A nanobody against a Campylobacter DUF2442 domain-containing protein

The site posed a problem of mixed chemistry: aromatic side chains, which favor burial, lay beside acidic ones, which need water or polar partners. The target was a DUF2442 domain-containing protein from Campylobacter, possibly a single domain of it, and the binder was a nanobody. All structures and binding effects here were predicted by computation, not measured in experiments.

Target sequence: MFCKITSVKALENYTLLIGFDDGKKFIYDILSLCEKFEVFRDLKTIKGLFKQVKIEPKGYALSWNSSIDISADEIYFGDTTKFVGG

Starting nanobody: QVQLQESGGGSVQPGGSLTLSCAASGYDDNILLTGWFRQAPGKENEGVAAISSKGGGTTYADSVKGRFTISRDNAKDTVYLRMNSLKPEDTAIYYCASATPGPSTRSRPLYWGQGTQVTVSS

Folding the sequences together gives this model.
């Protein structure tokens, strides 16, 4: 666990705006994850779940519930649809 | 399978410098990052620095920012951690680790080196 998230905002169309402690910001597309990884399908199908995203206490992950999370490192170093403001 | 081998550890006085190396062998085309963890006696593992396997992205723990630099030499399949201005608090076993892609923190596999000791004392 290396990257630390300091902010997250749920946008339209299953998109997140994510800020890291180094000042960088990303636009992250959850729909692409749902196609690659079955665990994220509930974010599309369970009403209201997508907007319940929260930063885990130490900032090394985002979660929606006890079964659905994503590491900050995957967001920072993985594929993103990107926006960079830092 | 990927195997990681650290080198470059040792003993230095406070304010000194060391460079750690992490040489990779084997093959896995899904590596996301390579980074360094450290474990001091009686403490939990701490992530120190990481570098993207494909881009130039890097990140550092707050405790080492400005003092440590991570870099990669793709021709040698080696990741380096240059450590400057070393403090007694940096004393630990340093482990190299590589991670494969995986969104869930619960399913993300890691490859680990054996560790190299860094000791900073008068």

Residues are numbered sequentially along each chain, not by an antibody scheme. At the start, the binder's CDR1 and CDR2 gathered around target F2 and F77, while CDR3 reached target F37, F40 and an acidic stretch from D69 to E74. Each candidate changed the binder and was compared with the working design, the best one so far.

The first candidate was L33H+G35P in CDR1, where L33 had packed against target F2, D73 and F77, and G35 had grazed F2. The predicted loss was large, and no reliable pose emerged. Histidine may have been too polar for this spot, or proline may have distorted the backbone.

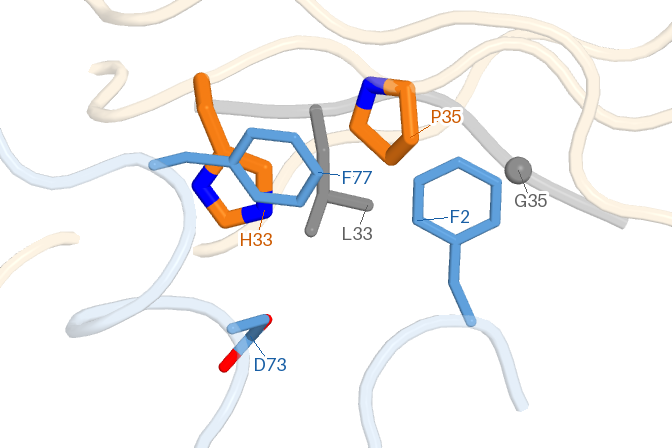
L33H+G35P near target F2, D73 and F77, with old side chains gray, new ones orange and target residues blue. Each close-up shows one of several predicted models, with close polar atoms joined by dashes; the text goes by what most predictions agree on, which may be fewer bonds.

L33Q+A50G altered the same leucine and CDR2's A50, which lay against target F2 and F77. This was predicted to be very harmful, leaving the pose uncertain. Both changes reduced the nonpolar surface offered to those rings, a plausible cause.

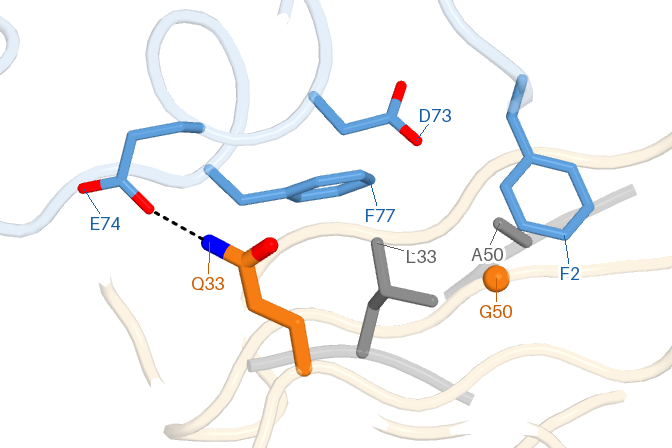
L33Q+A50G with target F2, D73, E74 and F77.

L32S+A50V+G57F surrounded target F77, which L32 and A50 had pressed against and CDR2's G57 had brushed. A large predicted loss followed, with no dependable pose. Lost leucine packing or crowding by the larger residues could each explain it.

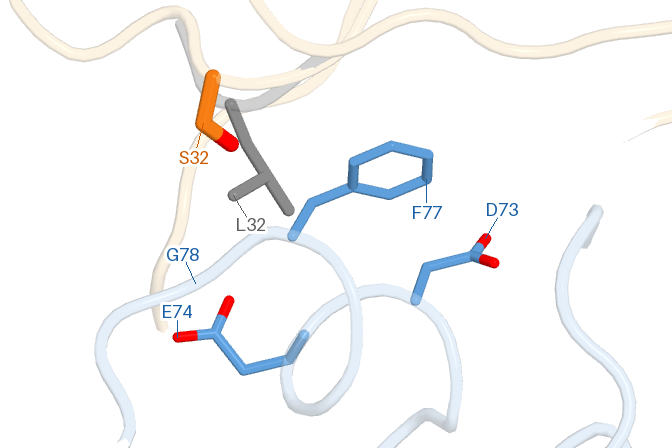
L32S, laid onto the earlier pose, with target D73, E74, F77 and G78.

In G35N+I51V+S52L, G35 had skimmed target F2, while CDR2's I51 had skimmed F77 and S52 had packed on it. The candidate was predicted to be harmful and could not be placed with confidence. Added bulk at 35 or 52 was a possible reason.

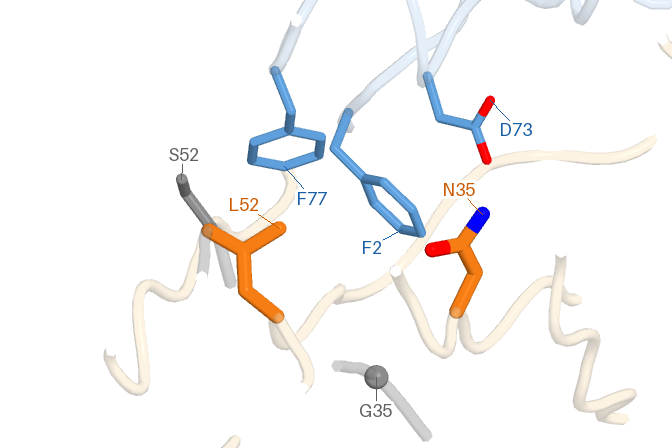
S52L and G35N with target F2, D73 and F77.

S52R+R106Y replaced the serine beside target F77 and a CDR3 arginine that had formed a salt bridge with target D69. The result was a predicted loss without a trustworthy pose. Tyrosine could not supply that charge, and arginine may have been too long for position 52.

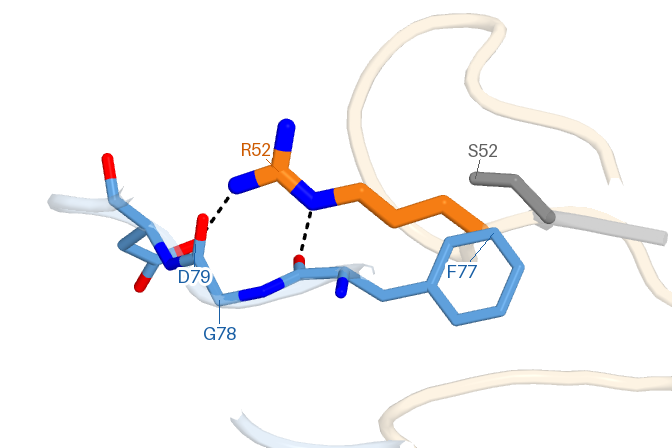
S52R with target F77, G78 and D79.

G35I+P103F+T105K combined the glycine near target F2 with changes in CDR3. P103 had nestled against target F37, F40 and I70 and shared a backbone hydrogen bond with S71; T105 had hydrogen-bonded to target D69 and touched S71. The predicted loss was large, with no settled pose. All the replacements were bulkier and may have disrupted a close fit.

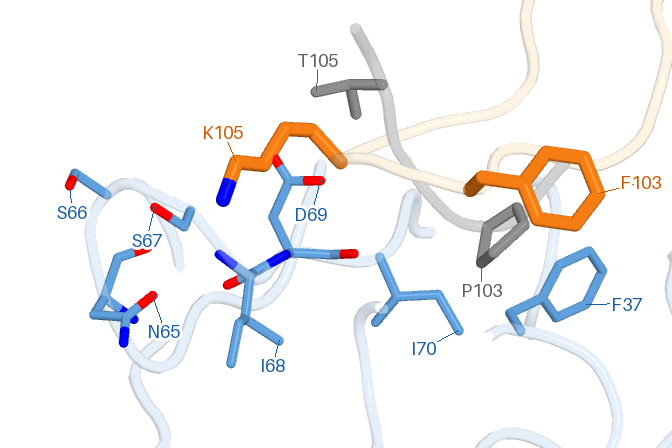
P103F+T105K, laid onto the earlier pose, with target F37 and N65 through I70.

L32W+G57S+S104N changed residues that had, respectively, packed on target F77, brushed it, and hydrogen-bonded to target D69. It was predicted to be harmful. With the pose unresolved, crowding by tryptophan was only a guess.

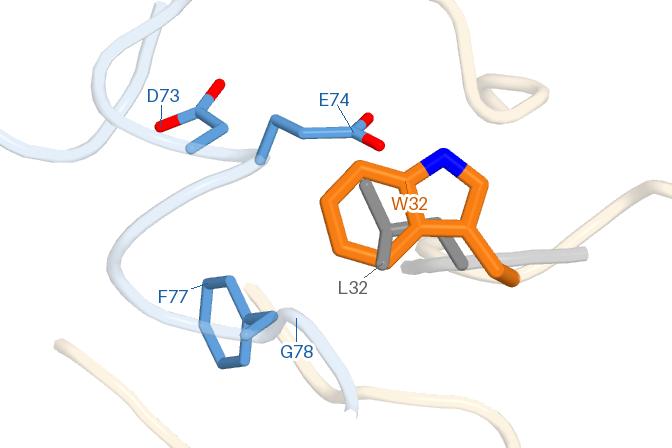
L32W with target D73, E74, F77 and G78.

L32V+L33H exchanged both CDR1 leucines lying on target F77, the second of which also met F2 and D73. This brought a predicted loss and no reliable placement. A shorter side chain beside a more polar one may have covered the ring poorly.

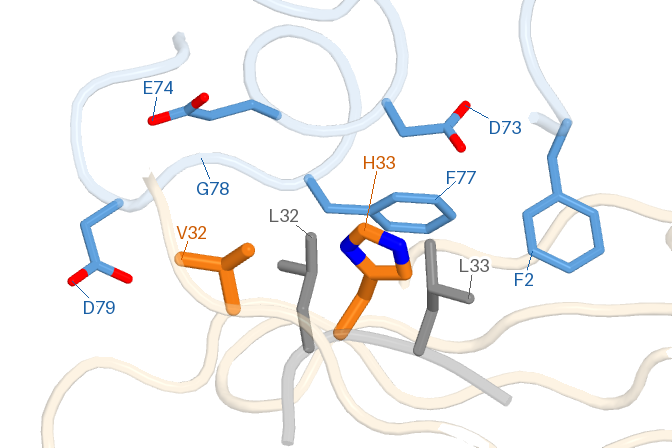
L32V+L33H with target F2, D73, E74 and F77 through D79.

L33A+L110Y paired the leucine on target F2, D73 and F77 with a CDR3 leucine that had no steady contact. It was predicted to be helpful and became the working design. A33 touched only target F77, while Y110 packed on target M1 and F2 and hydrogen-bonded to D73 and the M1 backbone. Binder L32 moved from target F77 to E74, and binder T58 gained a backbone bond with target K24. Tyrosine seemed to take over partners that the leucine had left, though neither change was tested alone.

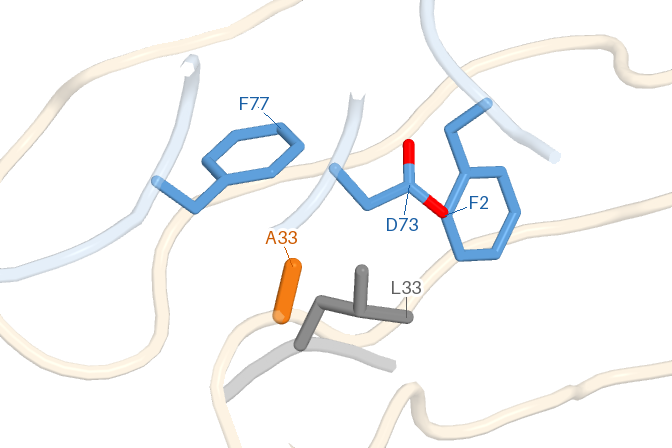
L33A with target F2, D73 and F77.

In G57R+A99V, the glycine had scarcely reached target F77, and CDR3's A99 had rested on target F2. The pair gave a predicted gain and was carried forward. R57 lay against target F26 and Y76 and hydrogen-bonded to the backbones of Y76 and T81. V99 stayed on target F2, and binder L32 regained F77. Arginine probably suited this edge because its long chain can cover rings while its tip donates hydrogen bonds.

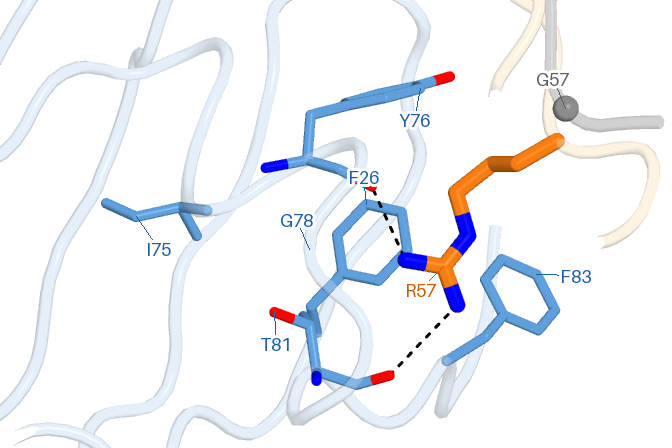
G57R with target F26, Y76, T81 and neighbors.

P101R+T105L+R108L lay within CDR3. P101 had grazed target E74, T105 had bonded to target D69, and R108 had by now lost its starting salt bridge to target D73. The set was predicted to be harmless but no better, and was not kept. R101 formed a salt bridge with target E74, L105 packed on target L33, F37, F40, I70 and E74, and L108 met target S71, D73 and E74. The new contacts may only have offset the lost hydrogen bonds from binder T105 and G102.

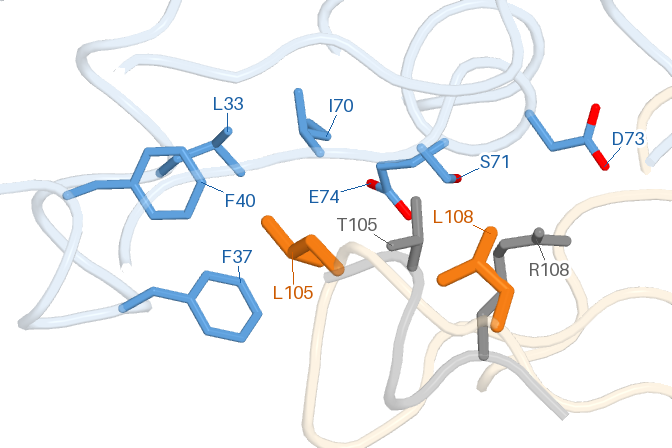
T105L+R108L, with the old binder laid onto the new pose, near target F37, F40, S71 and E74.

G35V+S52I enlarged the small residues beside target F2 and F77, respectively. It was predicted to be very harmful, and no convincing pose remained. Side chains that branch close to the backbone may not have fitted there.

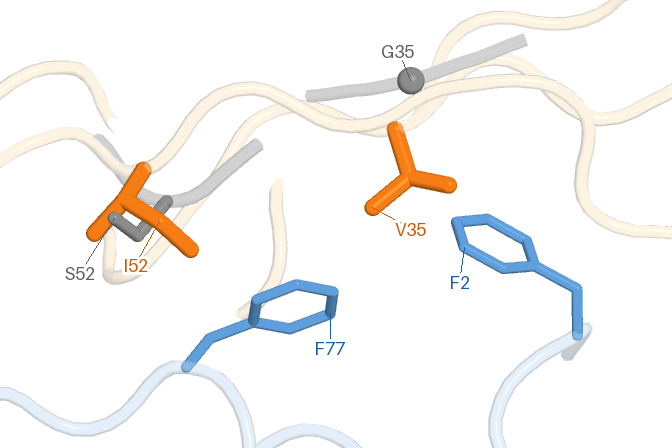
G35V+S52I with target F2 and F77.

R57H+G102R+P103K replaced the arginine on target F26 and Y76, a CDR3 glycine whose backbone bonded to target E74, and the proline on target F37 and F40. Predicted binding was about unchanged, so the working design stayed. In a shifted pose, H57 hydrogen-bonded to target K24 and packed on F26, Y76 and F83. K103 hardly touched the target, but R102 covered target F37 and F40 and formed a salt bridge with E74, apparently filling in for the proline.

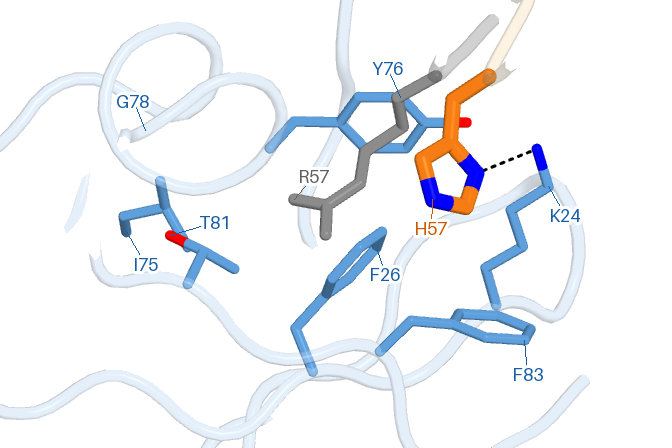
R57H with target K24, F26, Y76 and F83.

P101R+R108Q revisited the proline grazing target E74 and the arginine without a steady partner. This predicted gain became the working design. R101 formed a salt bridge with target D79, despite the like charge of target K36 nearby, and Q108 hydrogen-bonded to target S71 and E74. P101R had brought no net gain alongside leucines at 105 and 108, so these polar neighbors may have mattered.

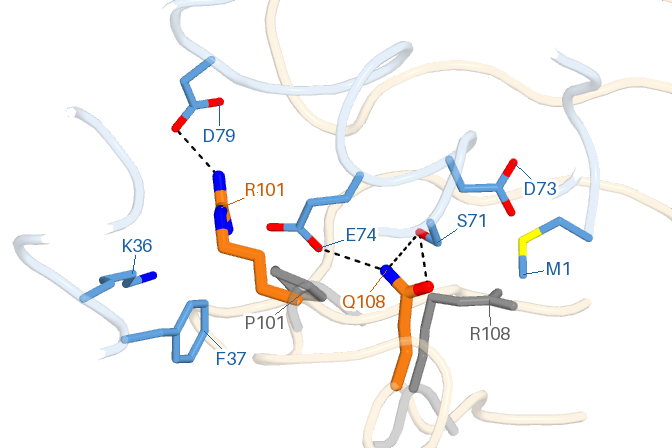
P101R+R108Q with target K36, S71, E74 and D79.

L32N+S52L changed the leucine on target E74 and F77 and the serine on F77. A large loss was predicted, with no credible pose. Every candidate altering L32, or placing leucine at 52, had fared badly, so either could have been responsible.

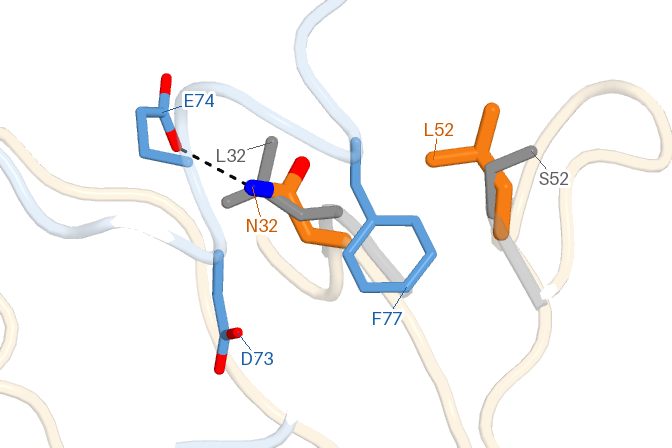
L32N+S52L with target D73, E74 and F77.

In CDR3's S104T+P109E+Y110R, S104 had been only just touching target D69, P109 had no steady partner, and Y110 had hydrogen-bonded to target M1 and D73. The combination was predicted to be helpful and was adopted. T104 packed on target F40, R110 lay on target M1 and formed a salt bridge with D73, and E109 made no lasting contact. Binder R106 lost its bridge to target D69, and Q108 its bond to E74. The added methyl at 104 and the charge pairing at 110 plausibly outweighed those losses.

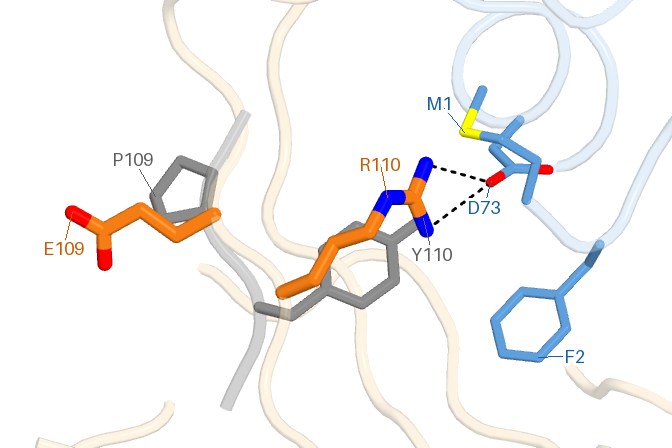
Y110R and P109E with target M1, F2 and D73.

P103S+R110N removed the proline packed among target L33, F37, F40, I70 and E74, and the arginine paired with target D73. It was predicted to be harmful. S103 merely brushed target F37, and N110 found no steady partner. New salt bridges from binder R106 to target E56 and D69 apparently could not compensate.

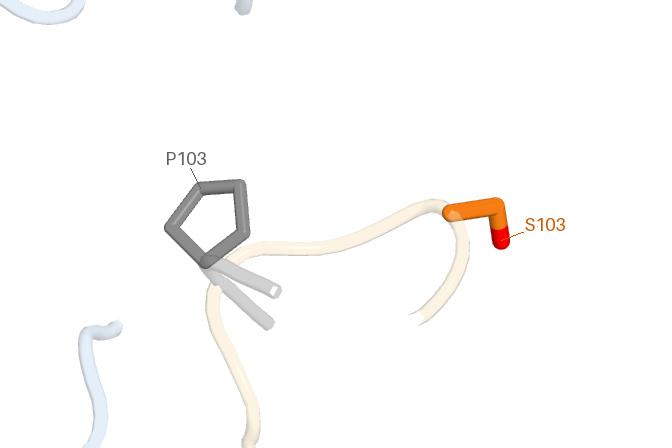
P103S, with the old binder laid onto the new pose and no target residue close enough to draw.

G35F+T104Y put rings in place of the glycine near target F2 and the threonine on target F40. The outcome was a predicted loss. F35 packed on target F2 and F77, and Y104 on target V39 and F40, but binder F37, A97 and V99 all lost target F2. The ring at 35 probably displaced existing packing.

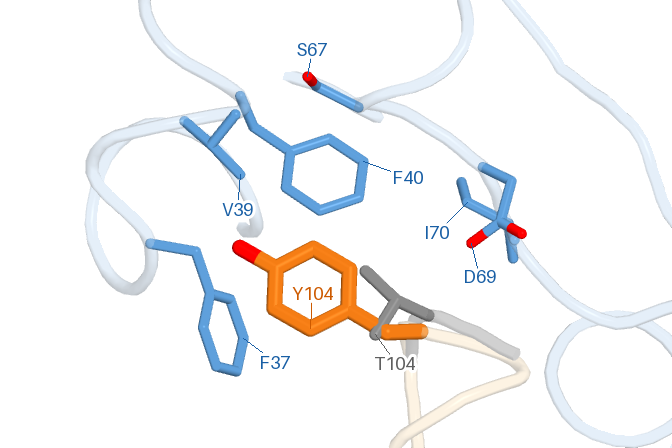
T104Y with target F37, V39, F40 and neighbors.

S52N+T104L changed the serine on target F77 and the threonine on target F40. It was predicted to be harmless, without a gain, and was not kept. N52 retained target F77, and L104 reached target V39 as well as F40. Binder K54 gained a salt bridge with target D79, while binder P103 lost target I70, suggesting an even trade.

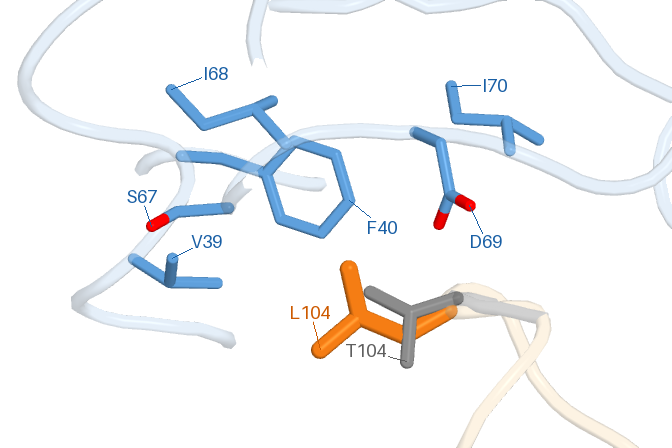
T104L with target V39, F40 and S67 through I70.

The best design overall was the one reached with S104T+P109E+Y110R. Relative to the start it carried L33A+G57R+A99V+P101R+S104T+R108Q+P109E+L110R, a large predicted gain with a confidently modelled interface.

Final nanobody: QVQLQESGGGSVQPGGSLTLSCAASGYDDNILATGWFRQAPGKENEGVAAISSKGGRTTYADSVKGRFTISRDNAKDTVYLRMNSLKPEDTAIYYCASVTRGPTTRSQERYWGQGTQVTVSS

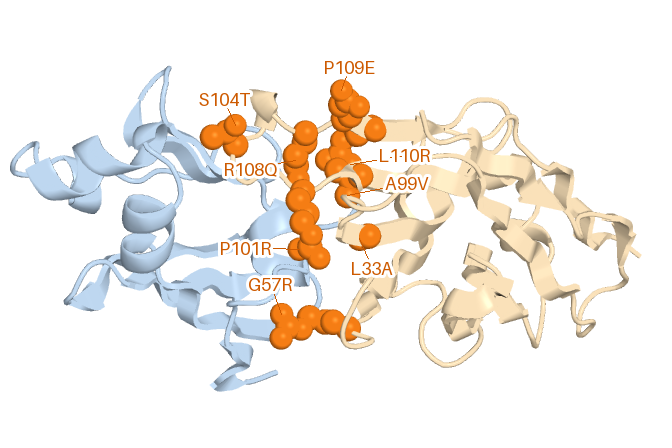
The final complex, with the target pale blue, the binder pale orange and side chains that differ from the start as orange spheres.

The predictions favored a close fit around target F2 and F77, using mostly small or nonpolar binder residues: L32, A33, F37, A50, A97, V99, and serine or asparagine at 52. At the edge formed by target F26 and Y76, they favored arginine at 57, with histidine a possible alternative. Target F37 and F40 wanted cover, supplied by binder P103 and T104. The acidic rim suited positive charges and hydrogen-bond donors: binder R101 for target D79, R110 for D73, T105 for D69 and Q108 for neighboring S71.

The predictions argued against replacing binder G35 or L32, putting histidine or glutamine at 33, placing leucine, isoleucine or arginine at 52, or removing P103 without other cover for its patch. Because changes always came in groups, these preferences are inferences, and extra contacts counted for little when they displaced existing ones.